The binder, an antibody Fv, covered a helix, a neighbouring strand and nearby loops on the inhibitor I9 domain of the subtilisin-like protease CPC735_047380 from Coccidioides posadasii.

Target: SYVVVMNDGLSGLDFESHVKSMAKVQKANALKRDFDNTADGVKFKYNINGWQAYSGKFDNKTIQSILDDPRVNYIEPQRTFR

Starting binder: VH: QVQLQESGPGLVKPSETLSLTCTVSGFSVSYHQEHWVRQAPGKGLEWLGVIRFLGFKRYNTPFTSRLTISVDTSKNQFSLKLSSVTAADTAVYYCARSYDSPLAHWGQGTLVTVSS VL: EIVLTQSPDFQSVTPKEKVTITCRASQSVGNYLHWYQQKPDQSPKLLIKHASTLESGIPSRFSGSGSGTDFTLTINSLEAEDAATYYCQQSGTSPYTFGQGTKLEIK

Predicted starting complex, target first:
């Protein structure tokens, strides 16, 4: 599992748009690889005083798509599940 | 405080491999985006590539066959190797870190001359 | 690949004048356009991020505007220390690209 941290000051609409797009990419990738074909990968979304992030399970192709989005600041591994 | 510092040989022979290291403090290379940019004497800035989380990378198109960017998390360093160099690869090489999209932090730069 | 074209390539200006530098992108980059200042023998320094946001510690005489394909860096009341080369850079699409640079001299 990973935590995807967004750029500072990103609008709520841009955040939701990004998360929805990556969920689509993960779901499409999962169907091709016989992964859990109903999983969109996203687990939790966070907004803590403007710090926006989301967590989930994503394959390597989806991680690359996330990193290519200019709205993404960085990604780190999730240390604990929730 | 974020700091980046380039190191490596200042002179490289044609056809050999240019190898540089960027030593980083103030952040972990494991989770951030680390870039190499160069500037030929008297010329503009040229983006070479980036290495990201889990070692994912993108290289500028002309360099895809010659460029390798890597990270050493134990030393908090990232590195550049450019193979088969020619005089056209003579430049000041910068390492940089992006944050919030722009290249927010830069090393001081190091001149690498490719000459016989 | 997105080409960034700056104008002018070079400008010699009198102190206290207003200076405008433009950057035109071959395709839309949204607001993922950033401006850097580079003095001789120094690393580039970030001035403006996301087209119009002033980086911390940068004097308020610098400002940026634009979105999409047409961007402007403005320096109000130019000072001698502003003699430098200025670059725009886009981060909206890989590969990242820089404009060719605008050299500013104070005279």
């Amino acid at each position: 599992s990973y935590v995807v941290v967004m750029n500072d000051g990103l609008s709520g609409l841009d955040f939701e748009s990004h998360v929805k797009s990556m969920a689509k990419v993960q779901k499409a990738n999962a169907l091709k690889r016989d992964f859990d074909n109903t999983a969109d990968g996203v687990k939790f979304k966070y907004n803590i005083n403007g710090w926006q992030a989301y967590s989930g399970k994503f394959d390597n192709k989806t991680i690359q798509s996330i990193l290519d989005d200019p709205r993404v600041n960085y990604i780190e591994p999730q240390r604990t599940f929730r | 405080q974020v700091q980046l510092q380039e190191s490596g040989p200042g002179l490289v022979k044609p056809s050999e491999t240019l190898s540089l290291t960027c030593t980083v403090s103030g952040f972990s290379v494991s989770y951030h985006q680390e870039h190499w940019v160069r500037q030929a004497p008297g010329k503009g800035l040229e983006w070479l590539g980036v290495i990201r989380f889990l070692g994912f990378k993108r290289y500028n198109t002309p360099f895809t066959s010659r460029l390798t960017i890597s990270v050493d998390t134990s030393k908090n360093q990232f590195s550049l190797k450019l193979s088969s160099v020619t005089a056209a690869d003579t430049a000041v090489y910068y390492c940089a870190r992006s944050y919030d999209s722009p290249l927010a932090h830069w090393g001081q730069g190091t001149l690498v001359t490719v000459s016989s | 690949e997105i080409v960034l074209t700056q104008s002018p390539d070079f400008q010699s200006v009198t102190p206290k004048e207003k200076v405008t530098i433009t950057c035109r992108a071959s395709q839309s980059v949204g607001n993922y356009l950033h401006w850097y200042q580079q003095k001789p023998d120094q690393s580039p320094k970030l001035l403006i991020k996301h087209a119009s946001t002033l980086e911390s510690g940068i004097p308020s005489r610098f400002s940026g505007s634009g979105s999409g394909t047409d961007f402007t860096l403005t320096i109000n009341s130019l000072e001698a220390e502003d003699a430098a080369t200025y670059y725009c850079q886009q981060s909206g699409t890989s590969p990242y690209t820089f404009g060719q640079g605008t050299k500013l001299e104070i005279k």

All structures and binding effects here were computed, not measured, and may be mistaken. Binder residues are marked HC (heavy chain) or LC (light chain); unmarked residues are the target's. Numbering is sequential along each chain.

## Design 1: HC 30 and 100

With HC Ser30 to Asp and HC Asp100 to Asn, predicted affinity rose. In CDR-H3, HC Asp100 had placed a negative charge beside Asp8. The neutral amide kept the existing contacts and added hydrogen bonds to Asp8 and Asn73. That probably explained the gain, since HC 30 made no lasting contact. This became the working design.

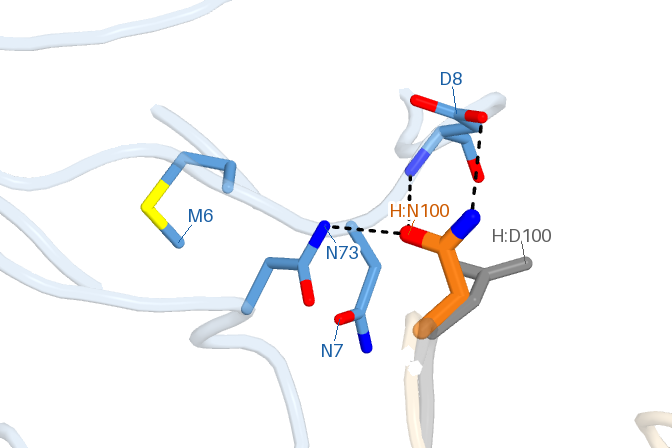
HC Asp100 to Asn near Asp8 and Asn73, with the old side chain gray, the new orange and the target blue. Dashes in these pictures mark polar contacts in a single prediction; the description keeps to bonds found in a majority of the models.

## Design 2: HC 32, 56 and 58

HC His32 to Phe, HC Phe56 to Leu and HC Arg58 to Asn sent computed binding sharply down. HC 32 left Tyr74, the smaller leucine no longer reached Asn60 or Ile63 on the helix, and Asp68 lost its salt bridges to both HC 58 and HC Arg52.

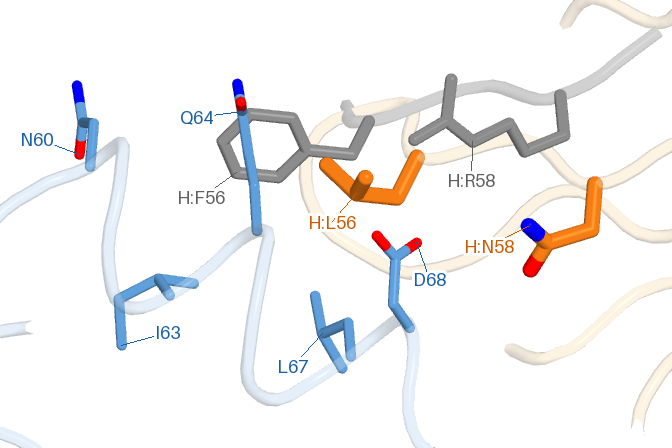
HC Phe56 to Leu and HC Arg58 to Asn beside Gln64, Leu67 and Asp68.

## Design 3: HC 99 and 101

Combining HC Tyr99 to Ser with HC Ser101 to Phe was predicted to be damaging. The tyrosine had lain against Asn73 and Tyr74 on the strand; neither new residue found a steady partner.

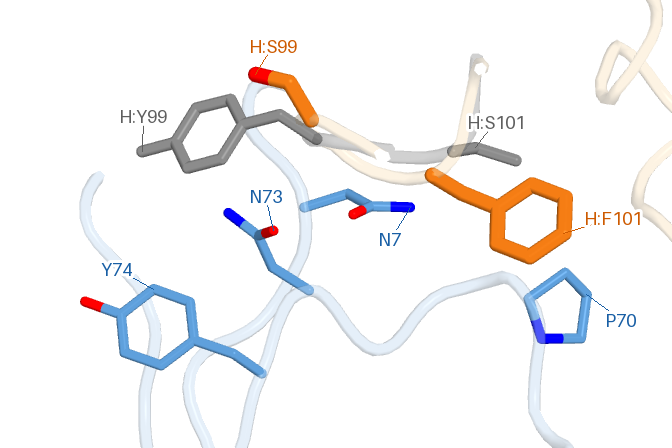
HC Tyr99 to Ser and HC Ser101 to Phe, with Pro70, Asn73 and Tyr74.

## Design 4: HC 53 and 100

Predicted affinity fell with HC Phe53 to Ser and HC Asn100 to Leu. The ring had covered a hydrophobic patch of Tyr2, Ile63, Leu67, Ile75 and Pro77, whereas serine reached only Ile75. Leucine lost the hydrogen bonds to Asp8 and Asn73.

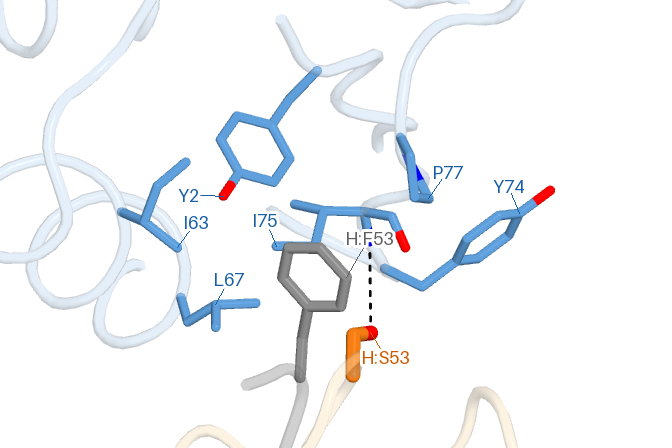
HC Phe53 to Ser among Tyr2, Leu67, Ile75 and Pro77.

## Design 5: HC 32 and 33, LC 32

The design with HC His32 to Leu, HC Gln33 to Met and LC Tyr32 to Arg was predicted to bind far worse. The original residues had met Tyr74, the Asn73 backbone and Pro70, respectively. The variant could not be placed reliably, so its contacts offered no explanation.

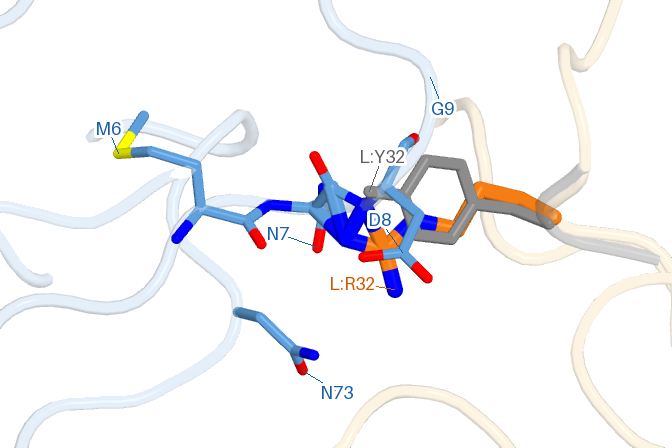
LC Tyr32 to Arg with Asn7, Asp8 and Asn73, the old binder superposed on the new pose.

## Design 6: HC 56, LC 91

HC Phe56 to Lys and LC Ser91 to Ile were predicted to be tolerated, but brought no gain and were dropped. Lysine still lay along Asn60, Ile63 and Leu67, its aliphatic stem perhaps replacing the ring. LC 91 still only grazed Pro70.

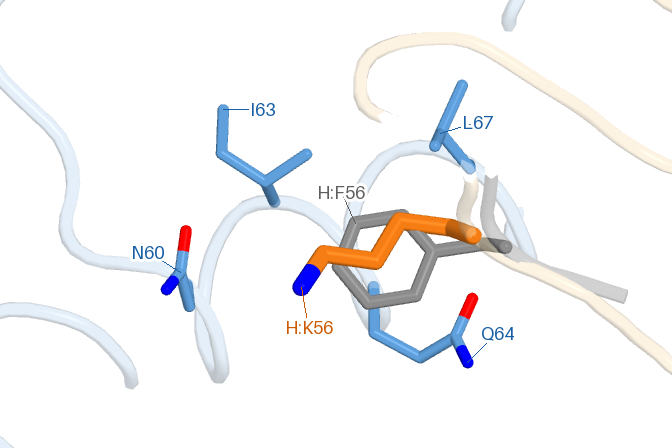
HC Phe56 to Lys beside Asn60, Ile63 and Leu67.

## Design 7: HC 33, LC 94

After HC Gln33 to Arg and LC Ser94 to Phe, computed binding went up. HC 33 moved its hydrogen bond from the backbone of Asn73 to that of Leu67, which HC Arg52 now bonded too. Exposed carbonyls at a helix end generally suit positive side chains. LC Phe94 added packing against Asp68, so either substitution could have helped. Both entered the working design.

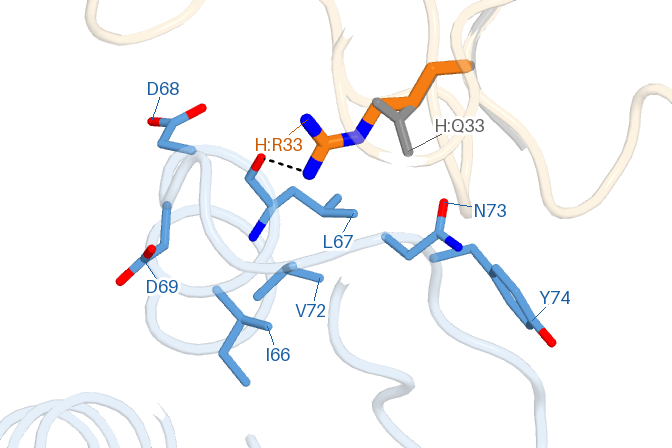
HC Gln33 to Arg near Leu67, Asp68 and Asn73.

## Design 8: HC 52 and 101, LC 91

HC Arg52 to Glu, HC Ser101 to Phe and LC Ser91 to Tyr were predicted to be severely damaging. HC 52 lost Leu67 and its salt bridge to Asp68, and the binder adopted a different pose. Repulsion between the glutamate and Asp68 may have contributed.

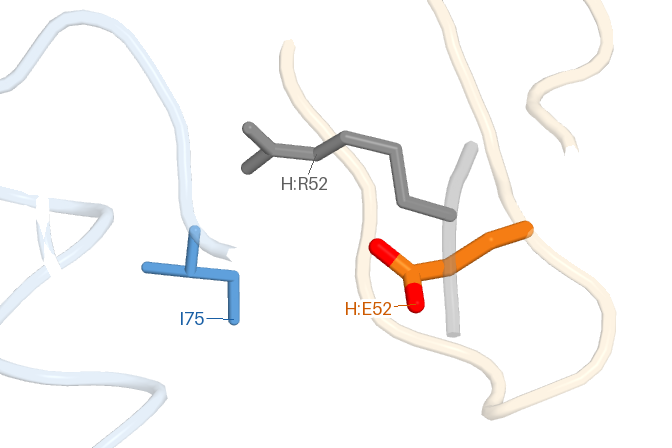
HC Arg52 to Glu near Ile75, the old binder superposed on the new pose.

## Design 9: HC 32, LC 32 and 92

With HC His32 to Trp, LC Tyr32 to Val and LC Gly92 to Trp, predicted affinity fell. HC 32 lost Tyr74, LC 32 lost Arg71, and HC Arg52 lost its salt bridge. New packing between LC Trp92 and Pro70 apparently did not compensate.

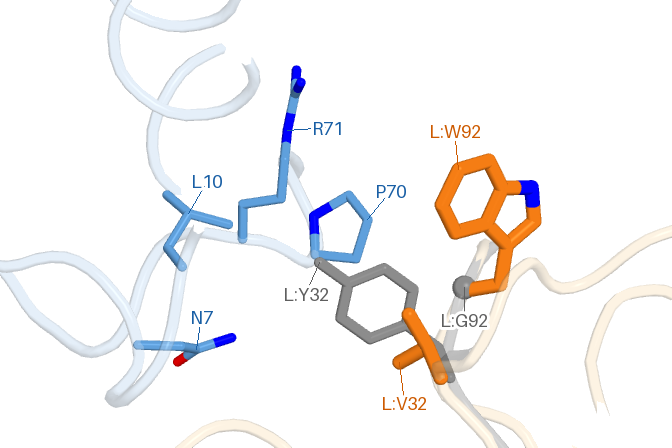
LC Tyr32 to Val and LC Gly92 to Trp around Pro70 and Arg71.

## Design 10: HC 99 and 100

Computed binding dropped steeply with HC Tyr99 to Thr and HC Asn100 to His. Threonine lost Tyr74 and only brushed Asn73. Histidine hydrogen-bonded to Asn7 and Asn73 but let go of Asp8.

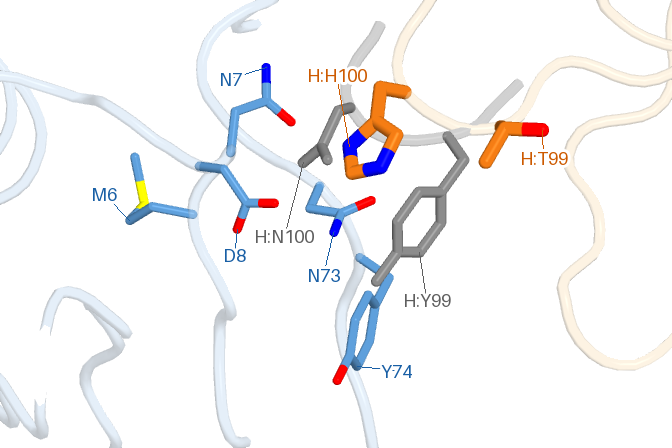
HC Tyr99 to Thr and HC Asn100 to His near Asp8, Asn73 and Tyr74.

## Design 11: HC 99 and 100 again

Pairing HC Tyr99 to Ser with HC Asn100 to Leu gave a design predicted to bind much worse. The pair's aromatic packing and hydrogen bonds disappeared, leaving only leucine against Asn73, and the binder shifted.

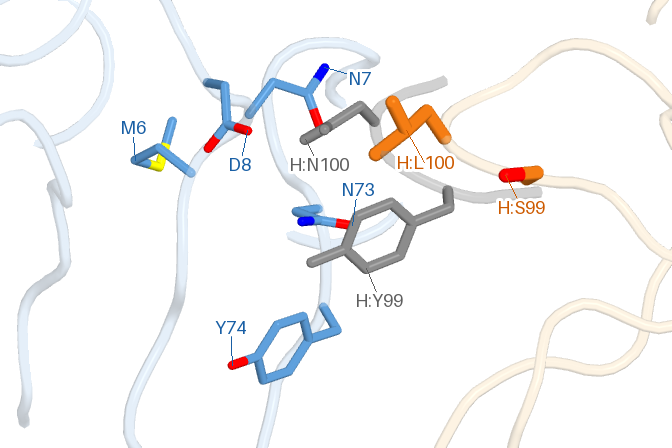
HC Tyr99 to Ser and HC Asn100 to Leu near Asp8, Asn73 and Tyr74.

## Design 12: HC 31 and 33

HC Tyr31 to Thr and HC Arg33 to Lys left predicted affinity about level, and neither was kept. Threonine held Glu76 but not Pro77. Lysine bonded the backbone of Val72 instead of Leu67, suggesting that another positive donor could serve here.

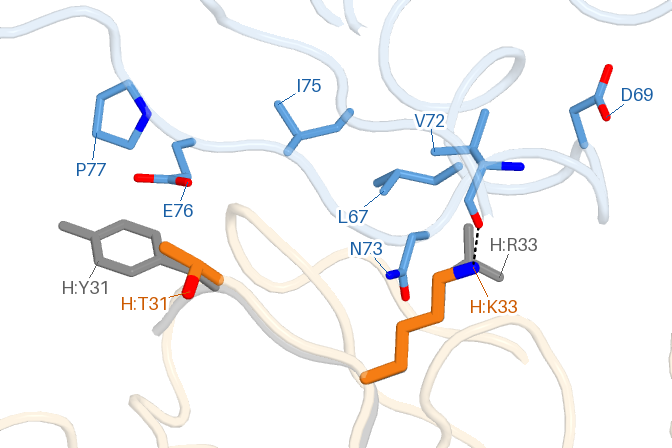
HC Tyr31 to Thr and HC Arg33 to Lys, with Leu67, Val72 and Glu76.

## Design 13: HC 31, 33 and 58

Together, HC Tyr31 to Ile, HC Arg33 to Phe and HC Arg58 to His greatly lowered computed binding. Isoleucine skimmed the strand, and phenylalanine packed against Leu67, Asn73 and Tyr74 without hydrogen bonding. Asp68 accepted a bond from histidine but lost both salt bridges, a plausible cost.

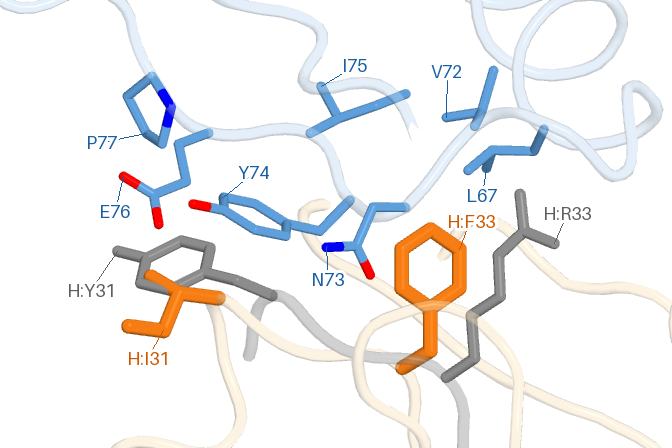
HC Arg33 to Phe and HC Tyr31 to Ile near Leu67, Tyr74 and Glu76.

## Design 14: HC 31, LC 92

HC Tyr31 to Ile with LC Gly92 to Phe was predicted to be roughly neutral, and the working design stood. HC 31 traded Pro77 for Tyr74, while the phenylalanine rested on Pro70. This suggested that isoleucine alone had not caused the fall in design 13.

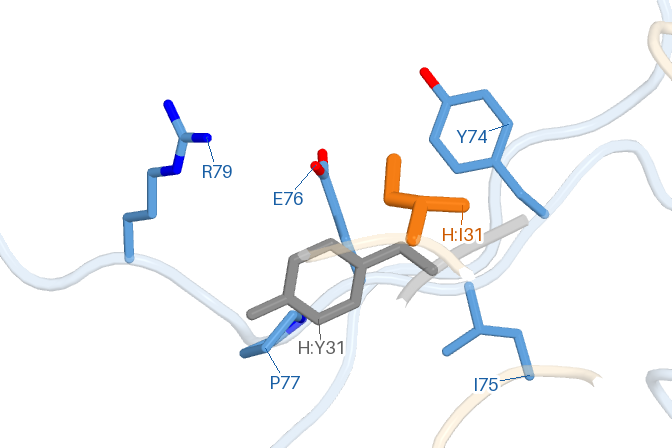
HC Tyr31 to Ile beside Tyr74, Glu76 and Pro77.

## Design 15: HC 53 and 101

With HC Phe53 to Tyr and HC Ser101 to Asn, computed binding hardly moved. Tyrosine preserved the ring's contacts except Leu67, and asparagine bonded the Pro70 backbone without evident net benefit. Neither was carried forward.

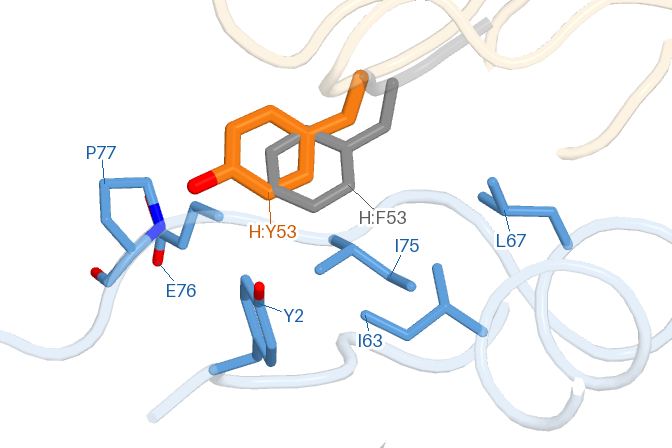
HC Phe53 to Tyr among Tyr2, Ile75 and Pro77.

## Design 16: HC 100, LC 92

HC Asn100 to Lys and LC Gly92 to Ser made predicted affinity fall sharply. Lysine formed a salt bridge with Asp8 but lost the amide's hydrogen bonds, while serine scarcely met the target. Hydrogen-bond geometry seemed to matter more than opposite charge.

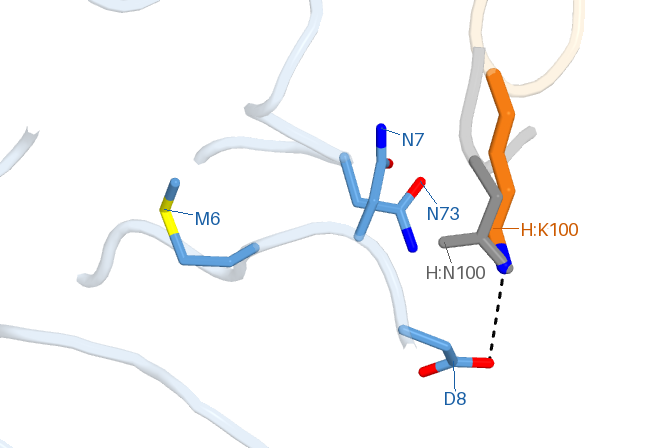
HC Asn100 to Lys near Asn7, Asp8 and Asn73.

## Design 17: HC 31, 58 and 100

The design carrying HC Tyr31 to Trp, HC Arg58 to Tyr and HC Asn100 to Gln was predicted to bind worse. The binder shifted, HC 31 left the strand, and Asp68 lost both salt bridges. Glutamine, one methylene longer, held the Asp8 backbone but not Asn73.

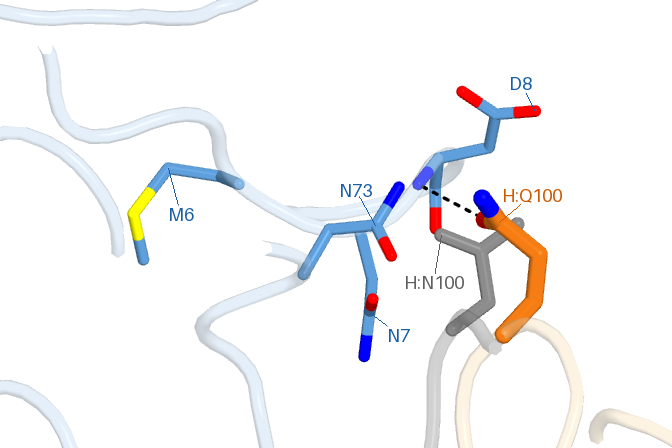
HC Asn100 to Gln near Asp8 and Asn73.

## Design 18: HC 34 and 52, LC 91

HC Glu34 to Met, HC Arg52 to His and LC Ser91 to Ala were predicted to be advantageous, and were kept. Histidine still lay against Leu67 but gave up the hydrogen bond and salt bridge, and HC Phe53 lost Tyr2, Leu67 and Ile75. Meanwhile HC Arg33 gained packing on Leu67 and a bond to the Asp69 backbone, and HC Tyr31 paired backbone to backbone with Ile75. The smaller histidine may have let its neighbours settle. HC 34 made no lasting contact and LC 91 remained marginal, though either could have acted indirectly.

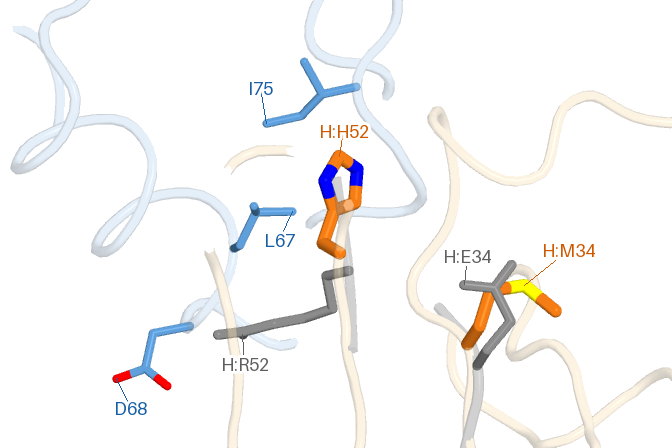
HC Arg52 to His and HC Glu34 to Met, with Leu67, Asp68 and Ile75.

## What the predictions favored

Design 18, which included the substitutions of designs 1 and 7, was the best overall. It had a confidently modelled interface and was predicted to bind far better than the start.

Final binder: VH: QVQLQESGPGLVKPSETLSLTCTVSGFSVDYHRMHWVRQAPGKGLEWLGVIHFLGFKRYNTPFTSRLTISVDTSKNQFSLKLSSVTAADTAVYYCARSYNSPLAHWGQGTLVTVSS VL: EIVLTQSPDFQSVTPKEKVTITCRASQSVGNYLHWYQQKPDQSPKLLIKHASTLESGIPSRFSGSGSGTDFTLTINSLEAEDAATYYCQQAGTFPYTFGQGTKLEIK

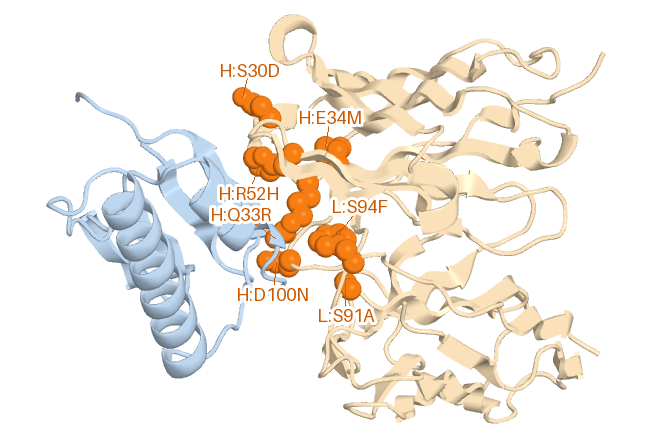
The final complex, target pale blue and binder pale orange, with side chains changed from the start as orange spheres.

The predictions favored a short, neutral amide at HC 100 linking Asp8 and Asn73, with HC Tyr99 and HC His32 against the strand and LC Tyr32 on Pro70. At the helix end they favored a positive donor at HC 33 for the target's backbone, and HC Arg58 for Asp68. HC Leu54 covered the hydrophobic patch, and HC 56 seemed to need a ring or long side chain along the helix. HC 31 was more forgiving, and the salt bridge from HC 52 was dispensable.

The changes to avoid were charge or extra bulk at HC 100, a small residue at HC 99, an acid at HC 52, and losing both salt bridges to Asp68. Because substitutions always came in groups, each of these preferences remained an inference.